User: A binder has to cover a protein's oily patches while satisfying the polar groups among them. How does that work on this bacterial nitroreductase domain-containing protein?

Target: MELREVIKKRRSIRKFKDVSVAKERIEKLLKFAMWAPSGMNLQNWYFVVVTGNKKTKLVDIAKRAFDNYISKSLEIVFKEHRSVIEDSKRFFYTLGNAPLVVCAYTEHTIEGELTDIQAVAAAIENFLLLLTEDGLGGCWMTGPVHLETEINKLLGVNDKKLQAVIPVGIPDISPPVPKRKEGKLKWIGWD

Starting 65-residue minibinder: GDDEYIERLSKMSDEELRDIFMNNFGLSEEEAEDVIKYVRKDKEAAKGFFLLLSFDGLFFFRFYR

Predicted structure:
């Protein structure tokens, strides 16, 4: 599959088949993802790949993040449109039954928080594209980061900042093609 | 003060809001119009809308349609 097709095909996948994914398959994709650029080539990302009993506990943390930080806003905004609330709740409560979850961190930085976030974001996007190319998918979540302290304790992570929680698996849904917006380019110096 | 959320919302077009509610939250066009009217006039709803955008909105908080 050509790169441009992979870029257009990638979607946020929130429902996964009940099929395990081999450790070596994920490791290979993450190693390629880490070819992302970074400030001063610091490569200051850190990935934790979670399955088994620790994944079950991580899903429970996501459930509590939803209940404590997200559900109230959904109830206020969508009180007349409860299917939105129920779909969101289902996803946070199960993480789409993903067979594994990848937690992405920034390591300590020496300069500006901006370049650290940019580096890990580049690596995460590489990973999502590689997942898509490989017949897998994921969803870049930030909601569970509200309970970062609990997640870090669960995973034994110290002195790193949690940037994303990414459920990963074989997609069990085909989300619609999103509309693309116009007017996002300005050309200067062209004749 | 939560008037800042109403002010921020006034800078967004109905087309932008419709796209968010239809394509990110899976609402019909009629449902999206109802929610747009609601969030533009209710301070708590406007605040709730922007809080939702900050949670999973960085890279598409999209529900099934």
């Amino acid at each position: 599959m050509e790169l441009r097709e992979v870029i257009k095909k990638r979607r946020s996948i929130r429902k996964f088949k009940d099929v395990s994914v081999a450790k070596e398959r994920i490791e290979k994709l993450l190693k390629f993802a880490m070819w992302a650029p970074s400030g001063m080539n610091l490569q200051n990302w850190y990935f934790v790949v979670v399955t088994g009993n620790k994944k079950t506990k991580l899903v429970d943390i996501a459930k509590r993040a939803f209940d404590n930080y997200i559900s109230k806003s959904l109830e206020i905004v969508f009180k007349e449109h409860r299917s939105v609330i129920e779909d969101s709740k289902r996803f946070f409560y199960t993480l789409g039954n993903a067979p594994l979850v990848v937690c992405a961190y920034t390591e300590h930085t020496i300069e500006g928080e901006l370049t650290d976030i940019q580096a890990v974001a580049a690596a995460i996007e590489n990973f999502l594209l590689l997942l898509t190319e490989d017949g897998l998918g994921g969803c870049w979540m930030t909601g569970p980061v509200h309970l970062e302290t609990e997640i870090n304790k669960l995973l034994g992570v110290n002195d790193k900042k949690l940037q994303a929680v990414i459920p990963v698996g074989i997609p069990d849904i085909s989300p619609p093609v999103p509309k693309r917006k116009e007017g996002k380019l300005k050309w200067i110096g062209w004749d | 003060g939560d008037d800042e959320y109403i002010e921020r919302l006034s800078k967004m077009s109905d087309e932008e809001l419709r796209d968010i509610f239809m394509n990110n939250f899976g609402l019909s066009e009629e449902e999206a119009e109802d929610v747009i009217k609601y969030v533009r006039k209710d301070k708590e709803a406007a605040k709730g809308f922007f809080l939702l955008l900050s949670f999973d909105g960085l890279f598409f908080f999209r529900f099934y349609r």

Expert: The site mixes hydrophobic helices with loops carrying positive charges. Initially, binder F21, F25 and L27 gather around target F78, while binder L52 and F55 lie against target L74 and I70. All structures and outcomes here are computed predictions, with no assay behind them. Each round alters the best binder so far, called the reference.

User: What does D56->N + R62->F do?

Expert: It is predicted to be tolerated, leaving the reference unchanged. N56, like the aspartate, only grazes target T142. F62 gives up arginine's contacts with target R14 and P178, and neighboring loop contacts disappear too, suggesting these are dispensable here.

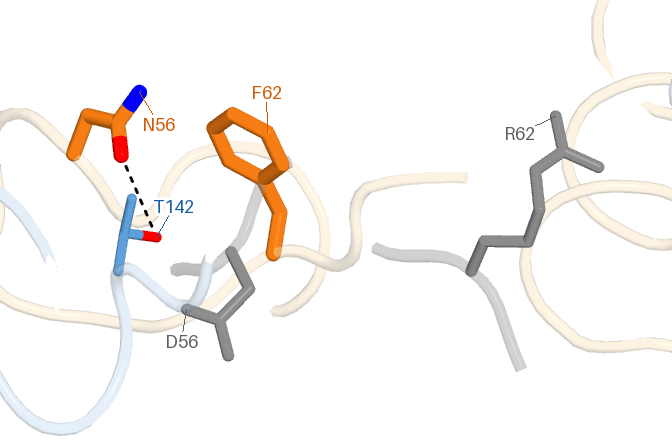
R62->F and D56->N with target T142; old side chains are gray, new ones orange and target residues blue. Each close-up shows one of several predicted models, with close polar atoms joined by dashes; the text follows the consensus of the predictions, so the two can differ.

User: And E31->Y + G48->K?

Expert: This is expected to hurt badly and is dropped. E31 rests against target H81, and G48 lies near target S73 and V77. Afterward the binder cannot be placed reliably, so crowding by the larger side chains is only a guess.

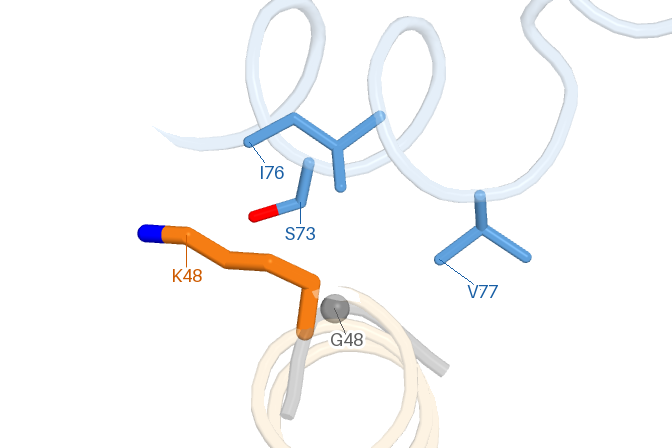
G48->K beside target S73, I76 and V77.

User: What about E31->D + E44->Y + F61->Y?

Expert: The set is predicted to be neutral, so the reference stays. D31 still meets target H81, and position 44 still skims target I76. Y61 loses phenylalanine's contacts with target S88 and F92, and the binder shifts without an evident net cost.

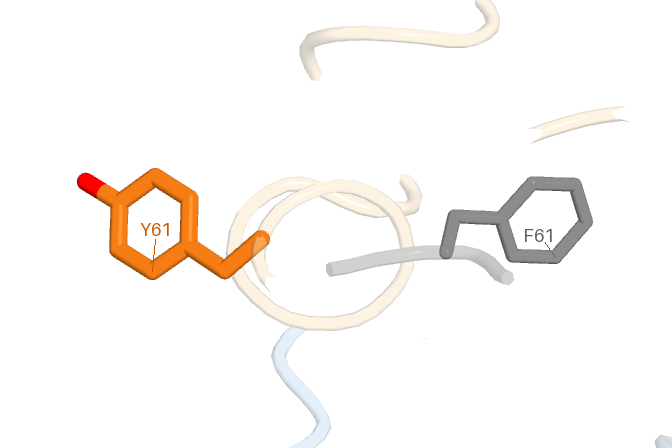
F61->Y, with no target residue close enough to draw.

User: How does G48->N + D56->L fare?

Expert: It is expected to help and becomes the reference. Where glycine hardly reached, N48 hydrogen-bonds to target S73 and leans on I76. L56 replaces a carboxylate that brushed target T142 and G143 with hydrocarbon against F92. Both look like better chemical matches, though their contributions cannot be separated.

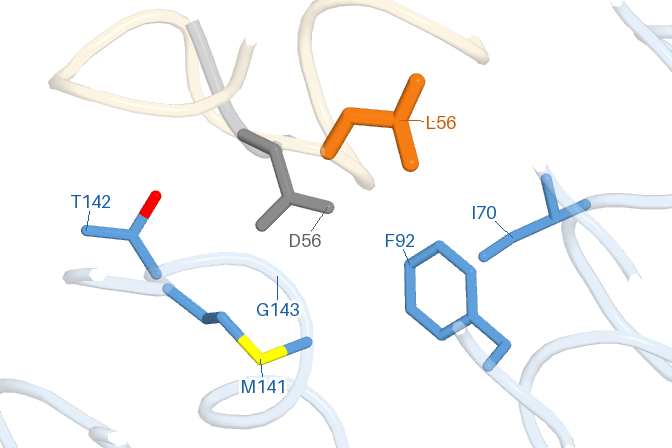
D56->L among target I70, F92, M141, T142 and G143.

User: What happens with F55->L + F61->R + R62->V?

Expert: This is a much poorer predicted binder and is discarded. L55 loses the ring's packing against target Y69, I70 and H146. Position 61 leaves target F91 and F92 for T142, while V62 picks up F92. The binder moves, and its Y38 loses contact with target I76, V77 and K79, so the damage may be widely spread.

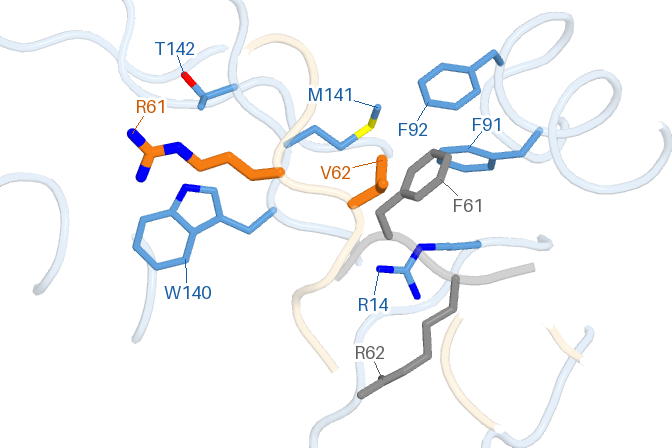
R62->V and F61->R with target R14, F91, F92 and T142.

User: And Y38->F + S54->P?

Expert: The pair is predicted to be tolerated but is not kept. Lacking a hydroxyl, F38 cannot hydrogen-bond to the backbone of target I76, though it still touches K79. P54 loses serine's backbone bond to target H146. Neither bond appears essential.

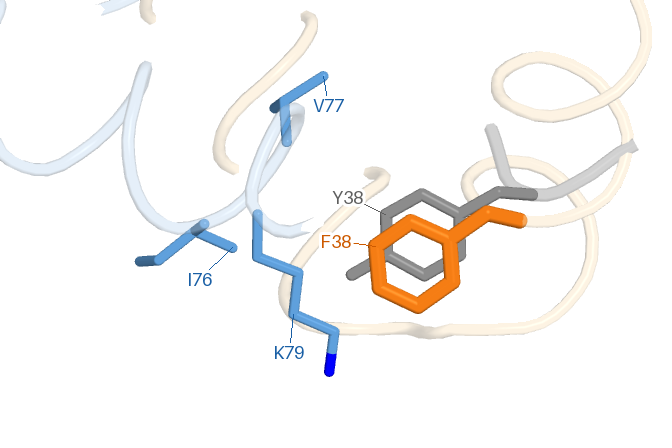
Y38->F beside target I76, V77 and K79.

User: What does E16->D + F63->G do?

Expert: It is predicted to be advantageous and is carried forward. E16 had no stable partner, whereas D16 in helix 2 forms a salt bridge with target K181. G63 surrenders packing against target R14 and D87, and binder R62 switches from R14 to a salt bridge with D87. Better charge pairing may explain the gain.

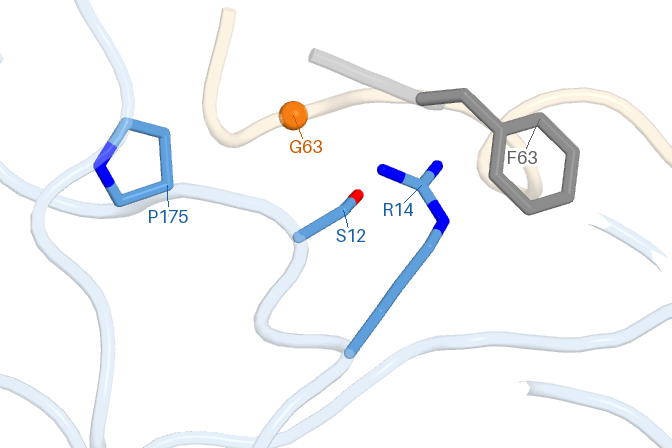
F63->G near target S12, R14 and P175.

User: How about D34->S + Y38->F?

Expert: Little difference is expected, and the reference stands. Either residue at 34 only brushes target H81. F38 again loses the bond to target I76, and binder R62 loses its salt bridge, suggesting that bridge contributes little.

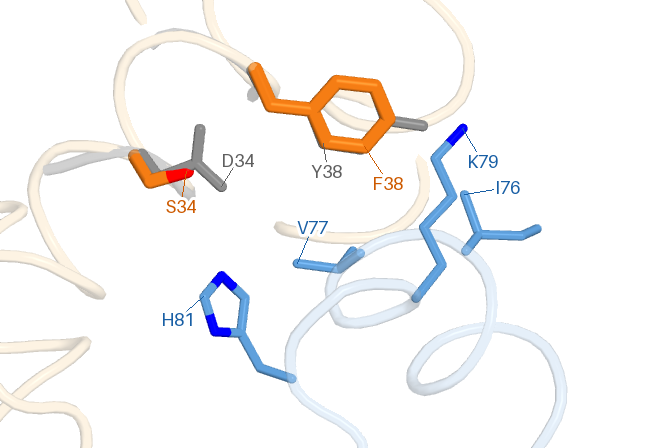
Y38->F and D34->S with target I76, V77, K79 and H81.

User: And Y38->H + N48->Y + L51->F?

Expert: These changes are expected to hurt and are left behind. H38 preserves tyrosine's contacts, and F51 sits more firmly against target S73 than leucine did. Y48 keeps its packing but loses the S73 hydrogen bond, while binder L52 parts from target F78. Two added rings may fit poorly around one small serine.

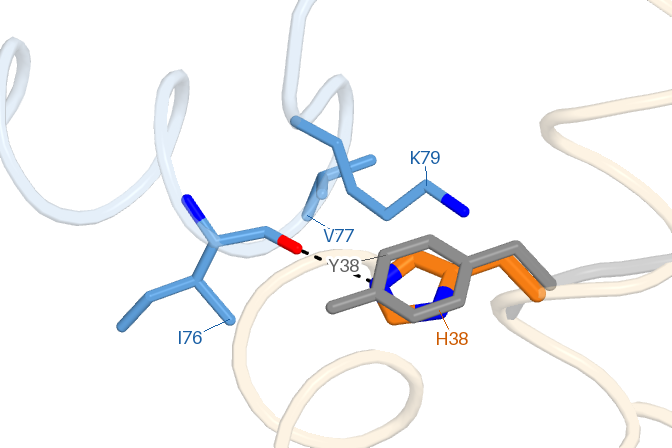
Y38->H beside target I76, V77 and K79.

User: What comes of D19->A + G63->F?

Expert: This is predicted to be tolerated, without replacing the reference. A19 loses aspartate's salt bridge to target K181, and the restored F63, like glycine, finds no lasting partner. That weakens the case for glycine driving the earlier gain, although it is not tested alone.

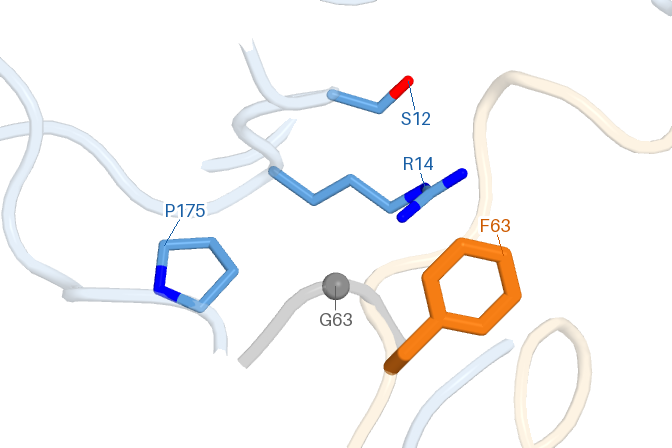
G63->F near target S12, R14 and P175.

User: What about L27->G + D34->N?

Expert: The pair is predicted to be severely damaging and is rejected. L27 nestles among target F78, H81 and V84; glycine loses all of them, and the binder shifts. N34 loses only a glancing touch on target H81. The missing leucine and a looser loop are therefore the likelier cause.

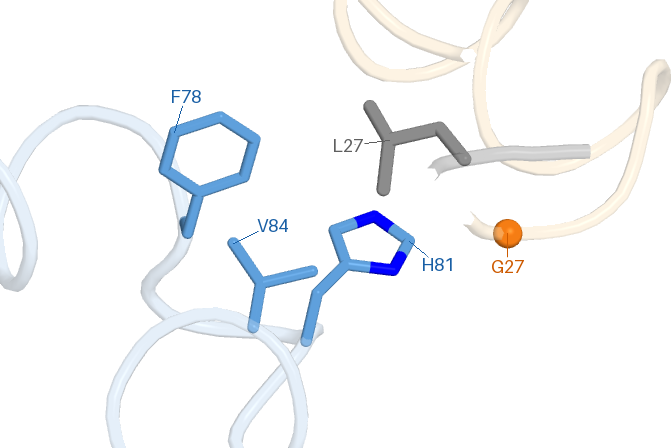
L27->G beside target F78, H81 and V84.

User: How does N23->E + F55->N + F61->R fare?

Expert: It is a better predicted binder and becomes the reference. Position 23, previously unengaged, now lies against target K179. N55 trades aromatic packing on target Y69 and I70 for a hydrogen bond to the Y69 backbone, retaining H146. R61 loses phenylalanine's contacts with target R14 and S88. Meanwhile, binder G57 pairs backbones with target T142, and binder L58 meets target F91. A better-seated loop may contribute, but no single change earns the credit: R61 also appears in an earlier damaging set.

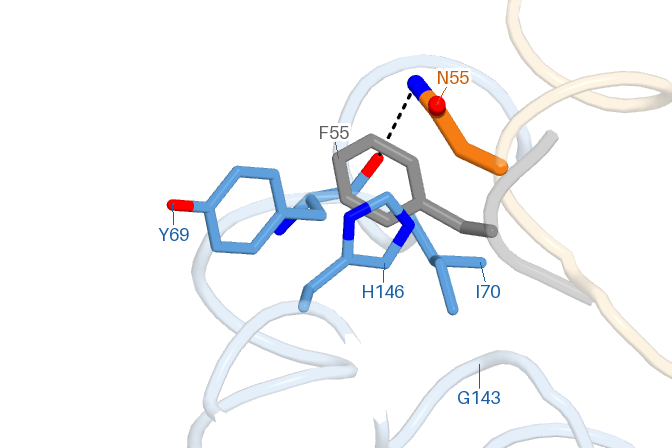
F55->N among target Y69, I70, G143 and H146.

User: And F59->D + R62->I?

Expert: This is expected to hurt, so the reference holds. F59 packs against target W140 and bonds to its backbone; D59 instead forms a salt bridge with target R10 and hydrogen bonds with S12. I62 gains packing against target D87 and S88. However, binder G57 loses its backbone bond and L58 leaves target F91 and F92. The new polar contacts, which require shedding water, apparently cannot compensate.

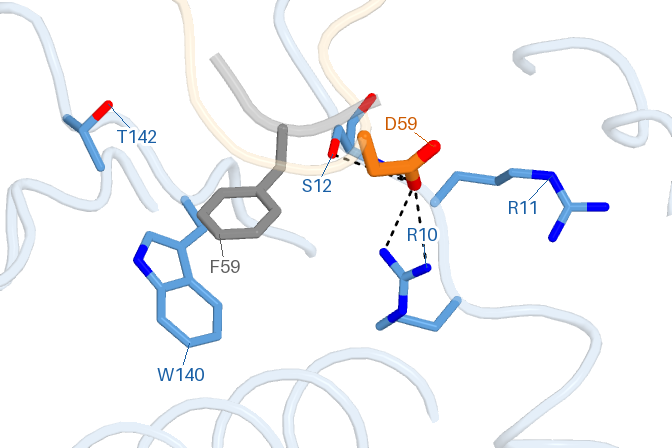
F59->D with target R10, S12, W140 and T142.

User: What does N55->I + R62->I do?

Expert: It gives a poorer predicted binder and is set aside. I55 touches target I70 but cannot supply asparagine's bond to Y69. I62 replaces an unengaged arginine and scarcely reaches target S12. The binder shifts, and its E15 and D19 lose contacts with target K179. Both rounds containing I62 fare worse, so position 55 cannot take sole blame.

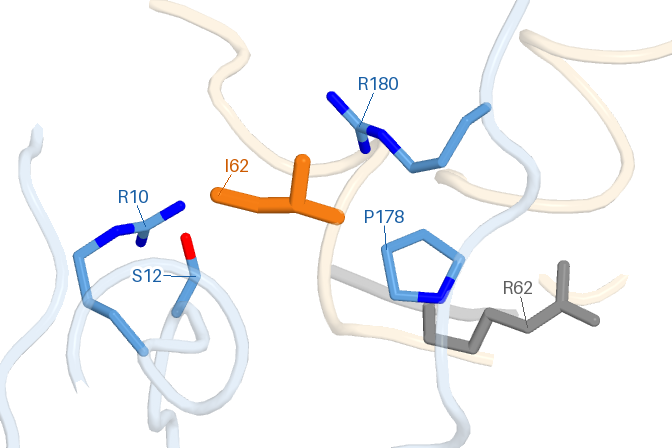
R62->I near target R10, S12, P178 and R180.

User: How about D42->S + L51->N?

Expert: It is predicted to be neutral and is not adopted. Position 42 stays off the interface. Where leucine grazed target S73, N51 hydrogen-bonds to it and to the Y69 backbone. Binder G57 and L58 lose contacts with target T142 and F91, perhaps canceling the benefit.

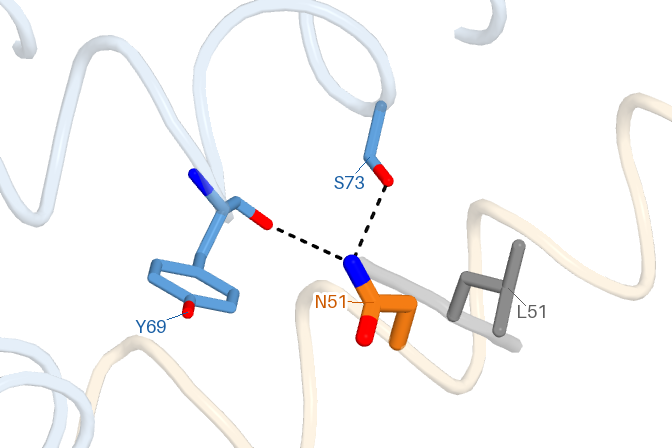
L51->N beside target Y69 and S73.

User: Which design is best overall, and what does this target want?

Expert: The best carries E16->D + N23->E + G48->N + F55->N + D56->L + F61->R + F63->G. It is a far better predicted binder than the start, with a confidently modeled interface.

Final sequence: GDDEYIERLSKMSDEDLRDIFMENFGLSEEEAEDVIKYVRKDKEAAKNFFLLLSNLGLFFRRGYR

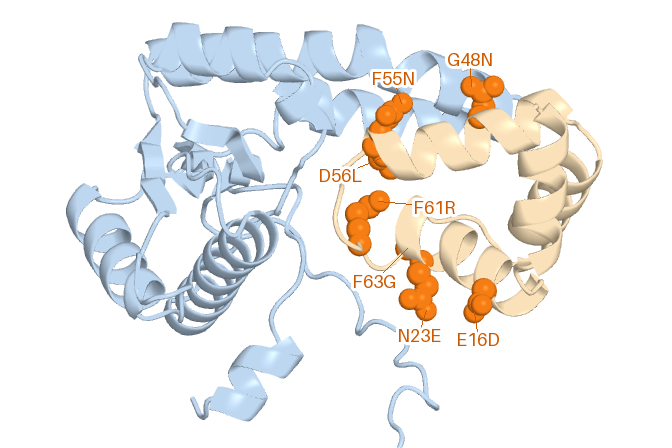
The final complex, with the target pale blue, the binder pale orange and side chains differing from the start as orange spheres.

The predictions favor hydrophobic side chains over two patches: binder F21, F25, L27 and L52 around target F78, and binder L56, L58 and F59 across target F91, F92, W140 and M141. They favor compact amides at binder 48 and 55, bonding to target S73 and the Y69 backbone, and acids at binder 15, 16, 19 and 23 facing target K179 and K181. Binder G57 and F59 add backbone pairing with target T142 and W140.

Since the changes come in groups, these preferences are inferences. The predictions argue against stripping the side chain from binder 27, putting bulk at 48, making 59 acidic, or placing valine or isoleucine at 62. They tolerate losing the hydroxyl of binder Y38, and they do not reward extra hydrogen bonds that come at the expense of the loop's existing contacts.